Mutational analysis of a nanobody designed against a Eubacteriales HPt domain-containing protein

Target, an HPt domain-containing protein from Eubacteriales (possibly a single domain of it): MDDFERIFEAYGADYQVTLGRFMGNRKMYMKFLGMLFQDENLSKLGDALEQGDMTSAFEAAHTLKGVTGNMGLTPLYDAVCTIVEPLRTGEDREDYTKMYEDVCRQFKRAEKLRADLAEISE

Starting nanobody: EVQLVESGGGLVQPGRSLTLSCAASGFTASLVITGWYRQAPGKQRELVAAIIGKWTFYADSVKGRFTISRDNAKNSIYLQMNSLRPEDTALYYCAATNGTTGPTYWGQGTQVTVSS

The two are predicted to dock like this:
Amino acid sequence: MDDFERIFEAYGADYQVTLGRFMGNRKMYMKFLGMLFQDENLSKLGDALEQGDMTSAFEAAHTLKGVTGNMGLTPLYDAVCTIVEPLRTGEDREDYTKMYEDVCRQFKRAEKLRADLAEISE
Amino acid sequence: EVQLVESGGGLVQPGRSLTLSCAASGFTASLVITGWYRQAPGKQRELVAAIIGKWTFYADSVKGRFTISRDNAKNSIYLQMNSLRPEDTALYYCAATNGTTGPTYWGQGTQVTVSS
Repeated sequence: MDDFERIFEAYGADYQVTLGRFMGNRKMYMKFLGMLFQDENLSKLGDALEQGDMTSAFEAAHTLKGVTGNMGLTPLYDAVCTIVEPLRTGEDREDYTKMYEDVCRQFKRAEKLRADLAEISE
Repeated sequence: EVQLVESGGGLVQPGRSLTLSCAASGFTASLVITGWYRQAPGKQRELVAAIIGKWTFYADSVKGRFTISRDNAKNSIYLQMNSLRPEDTALYYCAATNGTTGPTYWGQGTQVTVSS
């Protein structure tokens, strides 16, 4: 197990399943991983929740679910799944802010993973 | 049964364009990572372009000249190749990977020859 696989698994993700989706191509994976942190859906989710716009919040969260799932970012994916389900039906909840903070926390963890992987891939 | 069928290859002059098509069956192309690889005589197969969701990746040698796209209604993947060069001469393969545990699936390939 080399350093890339070790770091990826230590984050809490399945290397074989995830990199298999990218045909074993780490360069491609890293390019798409970088694009996640340029994506606007996290900020759109936050804005929509602040405005009480449950339709827009669901759309942003649902997109994040798809992306984080394809990237194999299990801890982040799980946090996104938690907020997606009540948003799907527009459920009135007082803890959306806390769920969003959890998603943001996991997003920062995933950003650190990207930085660590980028450092050893150069 | 999973099948990928490439078409659109041919002999063209340098500077011209070609569009490659890949018809997918037995799976939904929008749900997996799909892409184009190429292999020139005596060389290893190399990634040309890939697409997942709305995101695309290109090898440095083709960036700015080639465009990958997907038509979900036709379950098909395309490679628009502009400003073709002799160095682009290769057998081009469409590829897709099952997003869970499946192997990479390859088409039979379509030949592109760029020659004056």

The site is largely helical. In the binder's CDR2, Ile52, Trp55 and Phe57 cover a hydrophobic patch that includes target Met28, Phe32, Met35, Leu36 and Val67. CDR1, CDR3 and framework Tyr37 meet the neighbouring target stretch of Arg21, Phe22 and Met23. Numbering is sequential along each chain and follows no antibody scheme.

All structures and binding outcomes here are computed predictions, not experimental measurements. Each candidate is made from, and compared with, the template, meaning the best design so far.

Per the model, F57V in CDR2 probably leaves recognition of the target intact. Valine retains the ring's contacts with target Met28, Lys31 and Phe32 and exchanges Lys27 for Met35, so a smaller hydrophobic side chain seems sufficient. Ties are not carried forward, and the starting design remains the template.

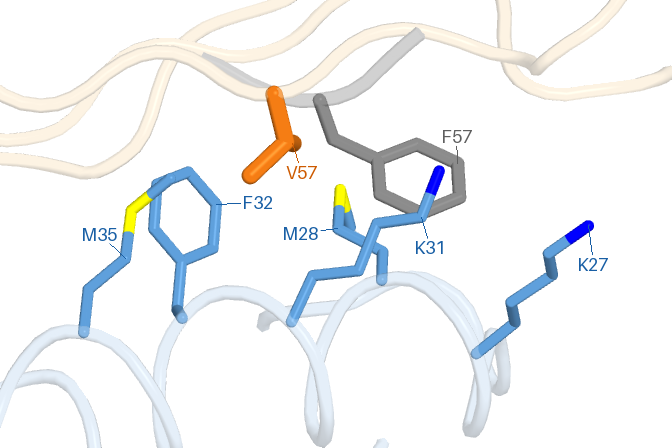
F57V beside target Lys27, Met28, Lys31, Phe32 and Met35, with the old side chain gray, the new one orange and target residues blue. Dashes in these pictures mark polar contacts in a single prediction; a bond that most other predictions lack is treated as absent in the text.

For the double mutant T56F/T97E, predicted binding is diminished. In the template, Thr56 grazes target Phe32 and Met35, and Thr97 rests against target Arg21. The candidate cannot be placed reliably, and this comparison does not separate the two mutations. Both are dropped.

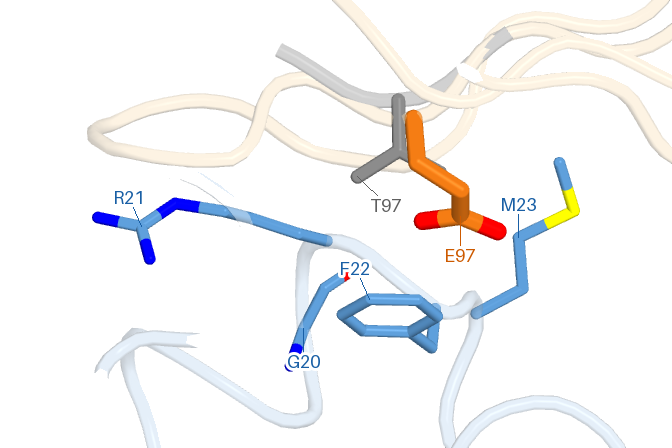
T97E laid onto the template's pose, near target Gly20, Arg21, Phe22 and Met23.

Upon T34D in CDR1, the complex is expected to form as readily. Thr34 has no persistent target contact and the aspartate only brushes target Asn70, which may be why the charge is tolerated.

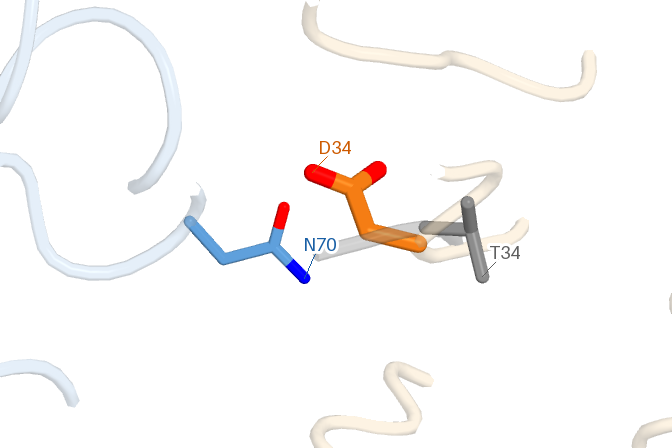
T34D near target Asn70, with the template laid onto the new pose.

After I33W and W55V together, the binder is predicted to bind more loosely. Ile33 lies against target Arg21 and Phe22, while Trp55 spans target Phe32, Met35, Leu36 and Val67. Crowding at the first position or lost hydrophobic cover at the second could be responsible, but the candidate's pose is uncertain.

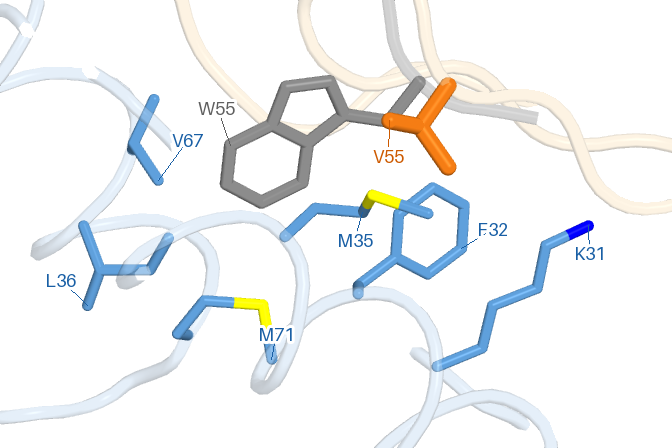
W55V among target Phe32, Met35, Leu36 and Val67.

Per the model, I33D probably impairs recognition severely. No dependable pose emerges. An aspartate might seem a natural partner for target Arg21, but Ile33 also covers target Phe22, and burying a carboxylate against that ring is presumably costly.

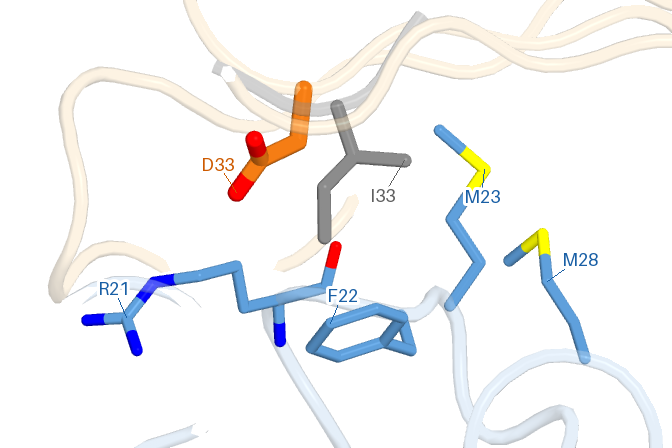
I33D beside target Arg21, Phe22, Met23 and Met28.

In mutant A96D, computed binding is preserved. This CDR3 position makes no lasting contact with the target as either alanine or aspartate.

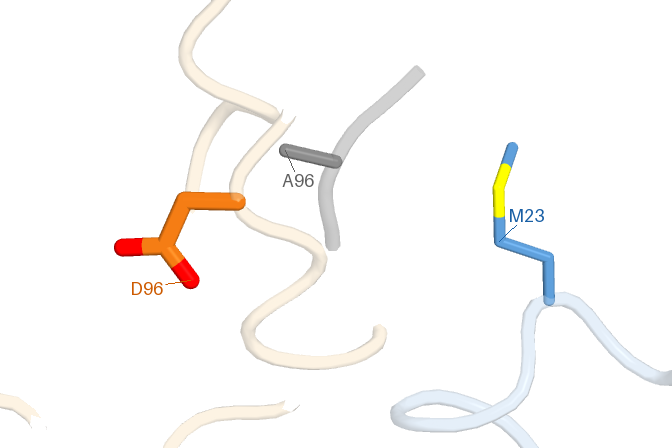
A96D with target Met23.

Upon T97E alone, the complex is predicted to form less readily, so this mutation is harmful even without T56F. Threonine sits against target Arg21, whereas the glutamate variant has no reliable placement. The longer, charged side chain may fit poorly despite the opposite charge nearby.

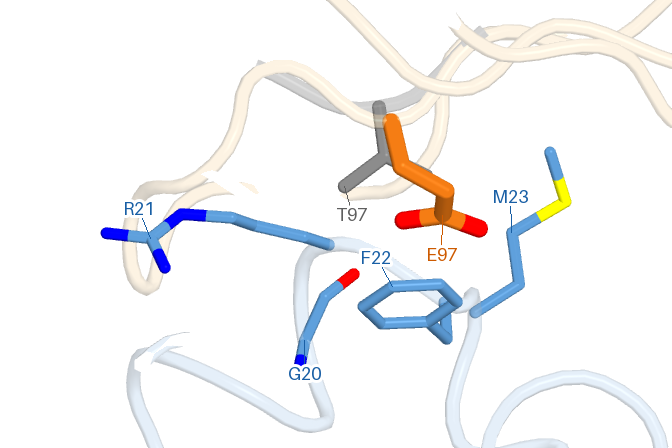
T97E superimposed on the template's pose, with target Gly20 through Met23.

After T100L in CDR3, the modelled binder likely binds as before. Thr100 skims target Val17, and Leu100 hydrogen-bonds to target Arg21 through its backbone, an interaction that needs no particular side chain.

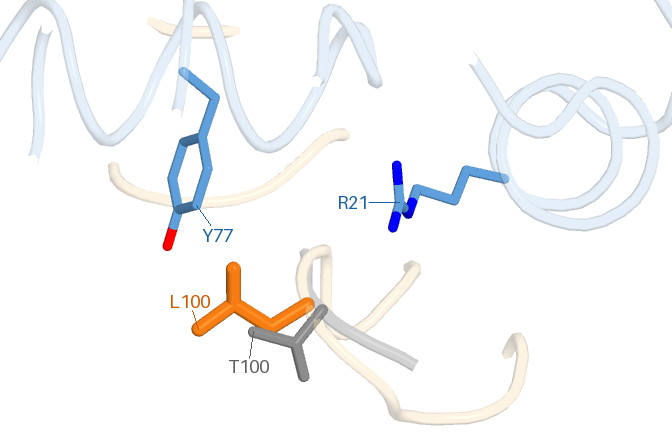
T100L with target Arg21 and Tyr77, the template laid onto the new pose.

Per the model, T56D probably leaves recognition intact. Glancing contacts with target Phe32 and Met35 give way to a backbone hydrogen bond with target Lys31, without evident net benefit.

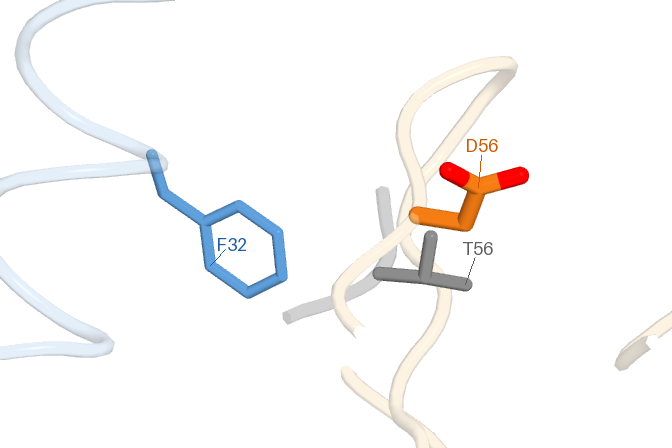
T56D beside target Phe32.

In mutant T97I, predicted binding is preserved. Isoleucine leans on target Arg21 as threonine does, with some rearrangement of contacts elsewhere. Unlike glutamate, both are uncharged and fairly compact, which may be what this position requires.

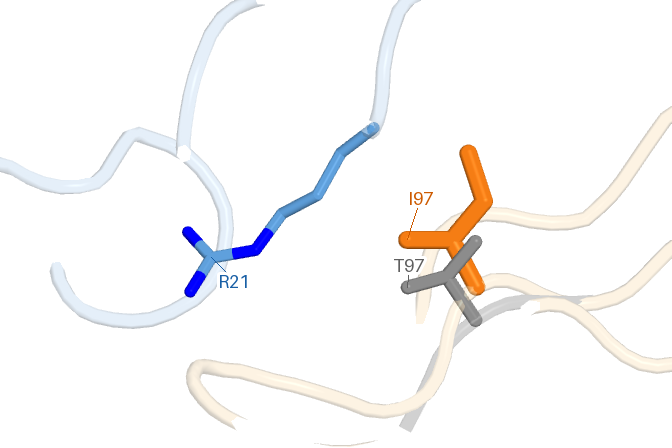
T97I at target Arg21, with the template laid onto the new pose.

Upon G53Y in CDR2, the complex is predicted to form far more readily. Gly53 has no stable target contact, whereas tyrosine hydrogen-bonds to target Asn41 and lies against Thr63 and Val67. Binder Lys54 also gains a salt bridge to target Glu40, and binder Thr56 a backbone hydrogen bond to target Lys31. The benefit may come from the added contacts, from a loop made less flexible by replacing glycine, or both. This candidate becomes the template.

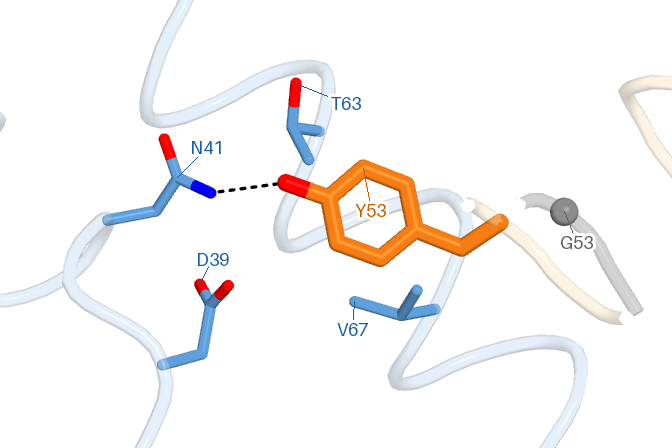
G53Y among target Asp39, Asn41, Thr63 and Val67.

After I33V and G99R together, the binder is expected to bind tighter. Val33 stays on target Phe22 and trades Arg21 for Met28. Arg99 keeps the backbone hydrogen bond to target Arg21 and adds a hydrogen bond to Asn70, and binder Val32 now touches both of these residues. The Lys54 salt bridge to target Glu40 is lost, as are backbone hydrogen bonds from binder Leu31 and Thr100. Neither mutation can be credited alone, and both enter the template.

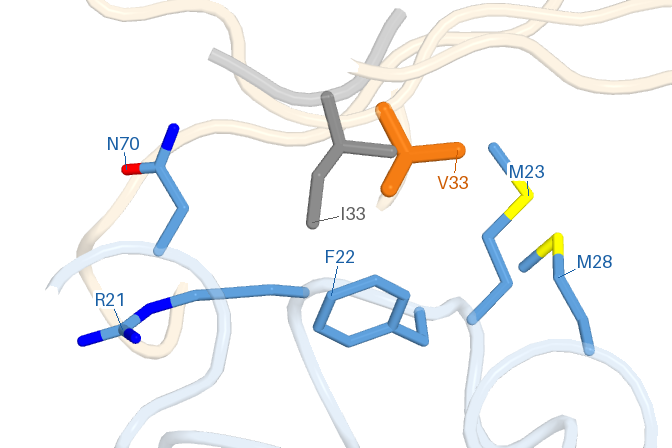
I33V with target Arg21, Phe22, Met23, Met28 and Asn70.

Per the model, I52R with Y53A probably impairs recognition greatly, and no trustworthy pose remains. Ile52 sits against target Phe22 and Phe32, a setting that would suit a charge poorly, and alanine lacks the groups through which Tyr53 reaches target Asn41, Thr63 and Val67. Either mutation could contribute, and neither is kept.

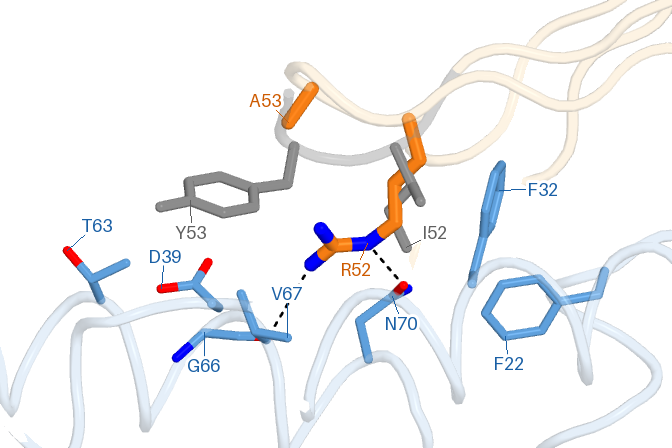
I52R and Y53A near target Phe22, Phe32, Thr63, Val67 and Asn70.

In mutant I52F, predicted binding is enhanced. Phenylalanine retains the contacts with target Phe22 and Phe32 and extends to Val67, Asn70 and Met71, while binder Val33 picks up target Met23. The ring appears to fill this largely hydrophobic pocket more completely than isoleucine. I52F joins the template.

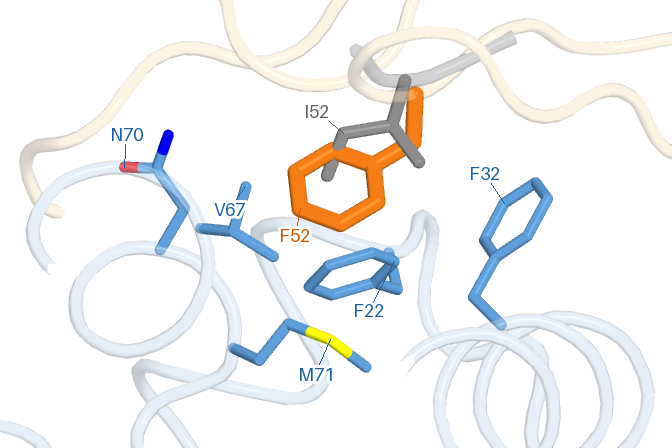
I52F among target Phe22, Phe32, Val67, Asn70 and Met71.

Upon Y53S and T97S together, the modelled complex forms about as readily. Ser97, like threonine, hydrogen-bonds to the backbone of target Arg21 and contacts Arg21 and Met23. Ser53 loses target Asn41 and Thr63 and only grazes Val67, so the tyrosine contacts seem dispensable in this background. New contacts from binder Ala95 and Thr104 to target Met23 may compensate, or replacing glycine may matter more than the ring. The template is unchanged.

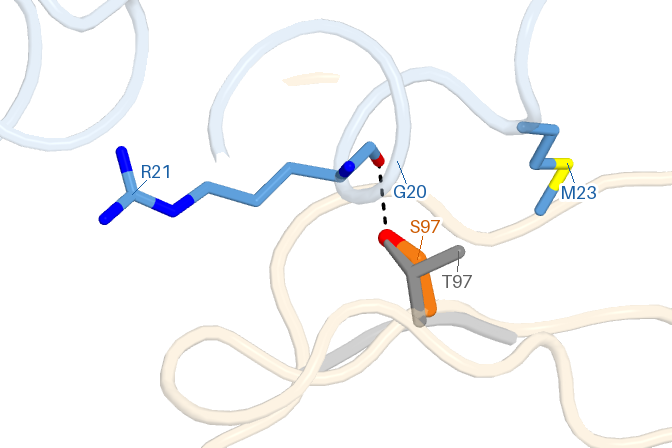
T97S beside target Gly20, Arg21 and Met23.

After W55F, the binder is predicted to bind as before. The smaller ring gives up target Asp39 and Val67 but still covers Phe32, Met35 and Leu36, suggesting that these are the more important partners. The template keeps Trp55.

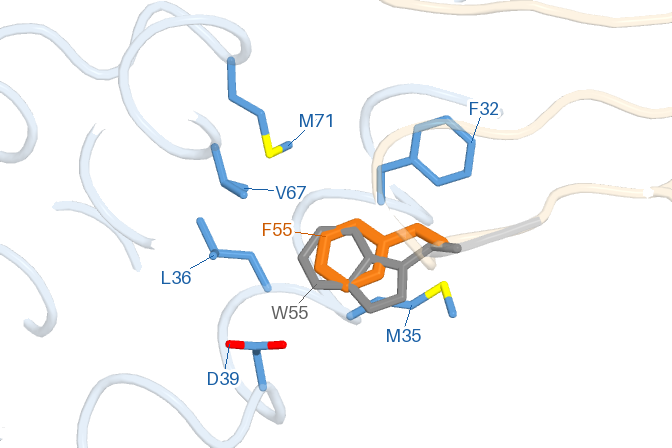
W55F with target Phe32, Met35, Leu36, Asp39 and Val67.

Per the model, K54H with R99Q probably leaves recognition intact. Histidine loses the salt bridge that Lys54 makes to target Asp39 in this template. Gln99 loses the hydrogen bond to target Asn70 but retains the backbone bond to Arg21. Neither side-chain interaction appears essential, although binder Ala95 and Thr104 again gain contact with target Met23. The pair is not adopted.

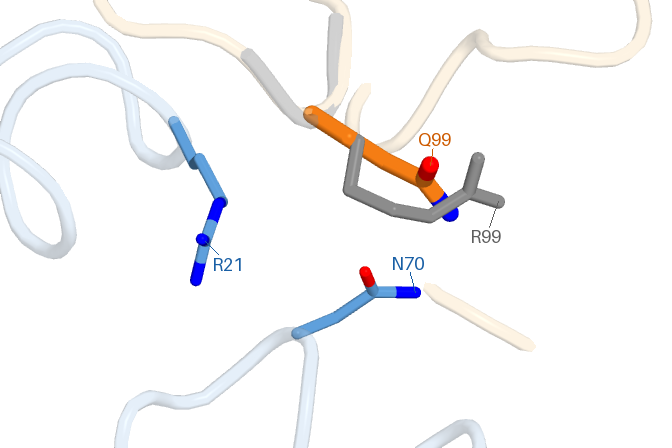
R99Q beside target Arg21 and Asn70.

In mutant F57L, computed binding is preserved. Like valine earlier, leucine holds target Met28, Lys31 and Phe32 and swaps Lys27 for Met35. Binder Ala50 gains contact with target Met28 and Phe32, while binder Thr56 loses its backbone bond to target Lys31. Hydrophobicity seems to matter more than aromaticity here, and Phe57 stays.

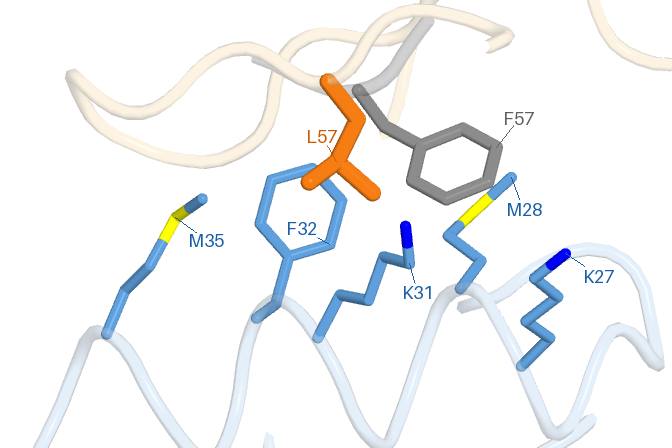
F57L among target Lys27, Met28, Lys31, Phe32 and Met35.

The best design carries I33V, I52F, G53Y and G99R. It is predicted to bind far better than the starting nanobody, and its interface is modelled with confidence.

Final sequence: EVQLVESGGGLVQPGRSLTLSCAASGFTASLVVTGWYRQAPGKQRELVAAIFYKWTFYADSVKGRFTISRDNAKNSIYLQMNSLRPEDTALYYCAATNRTTGPTYWGQGTQVTVSS

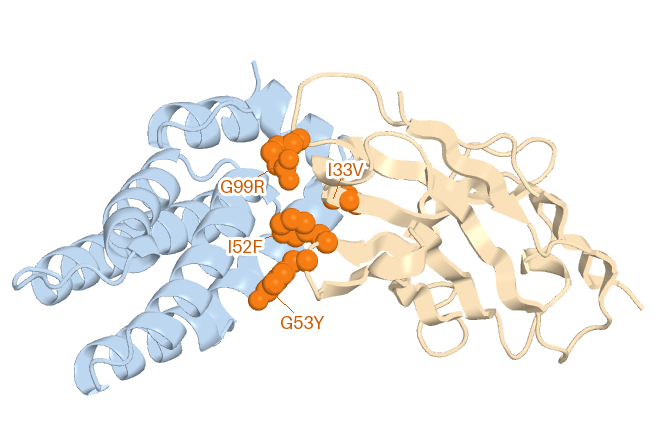
The final complex, with the target pale blue, the binder pale orange and side chains that differ from the start as orange spheres.

The predictions favor a binder whose CDR2 covers the hydrophobic surface around target Phe32. Phenylalanine is the best residue tried at binder position 52, tryptophan or phenylalanine serves at 55, and phenylalanine, leucine or valine at 57. Tyrosine is strongly preferred to glycine at 53, although serine is tolerated alongside T97S. Facing target Arg21 to Met23, the favored binder has a modest aliphatic residue at 33, a compact uncharged one at 97 and a backbone hydrogen bond from 99, with Val33 and Arg99 beneficial as a pair. Binder positions 34, 56 and 96 accept aspartate. The changes to avoid are aspartate at 33, glutamate at 97, and the combinations I33W/W55V and I52R/Y53A. Overall, the modelled site appears to reward close nonpolar fit more than added charge pairing.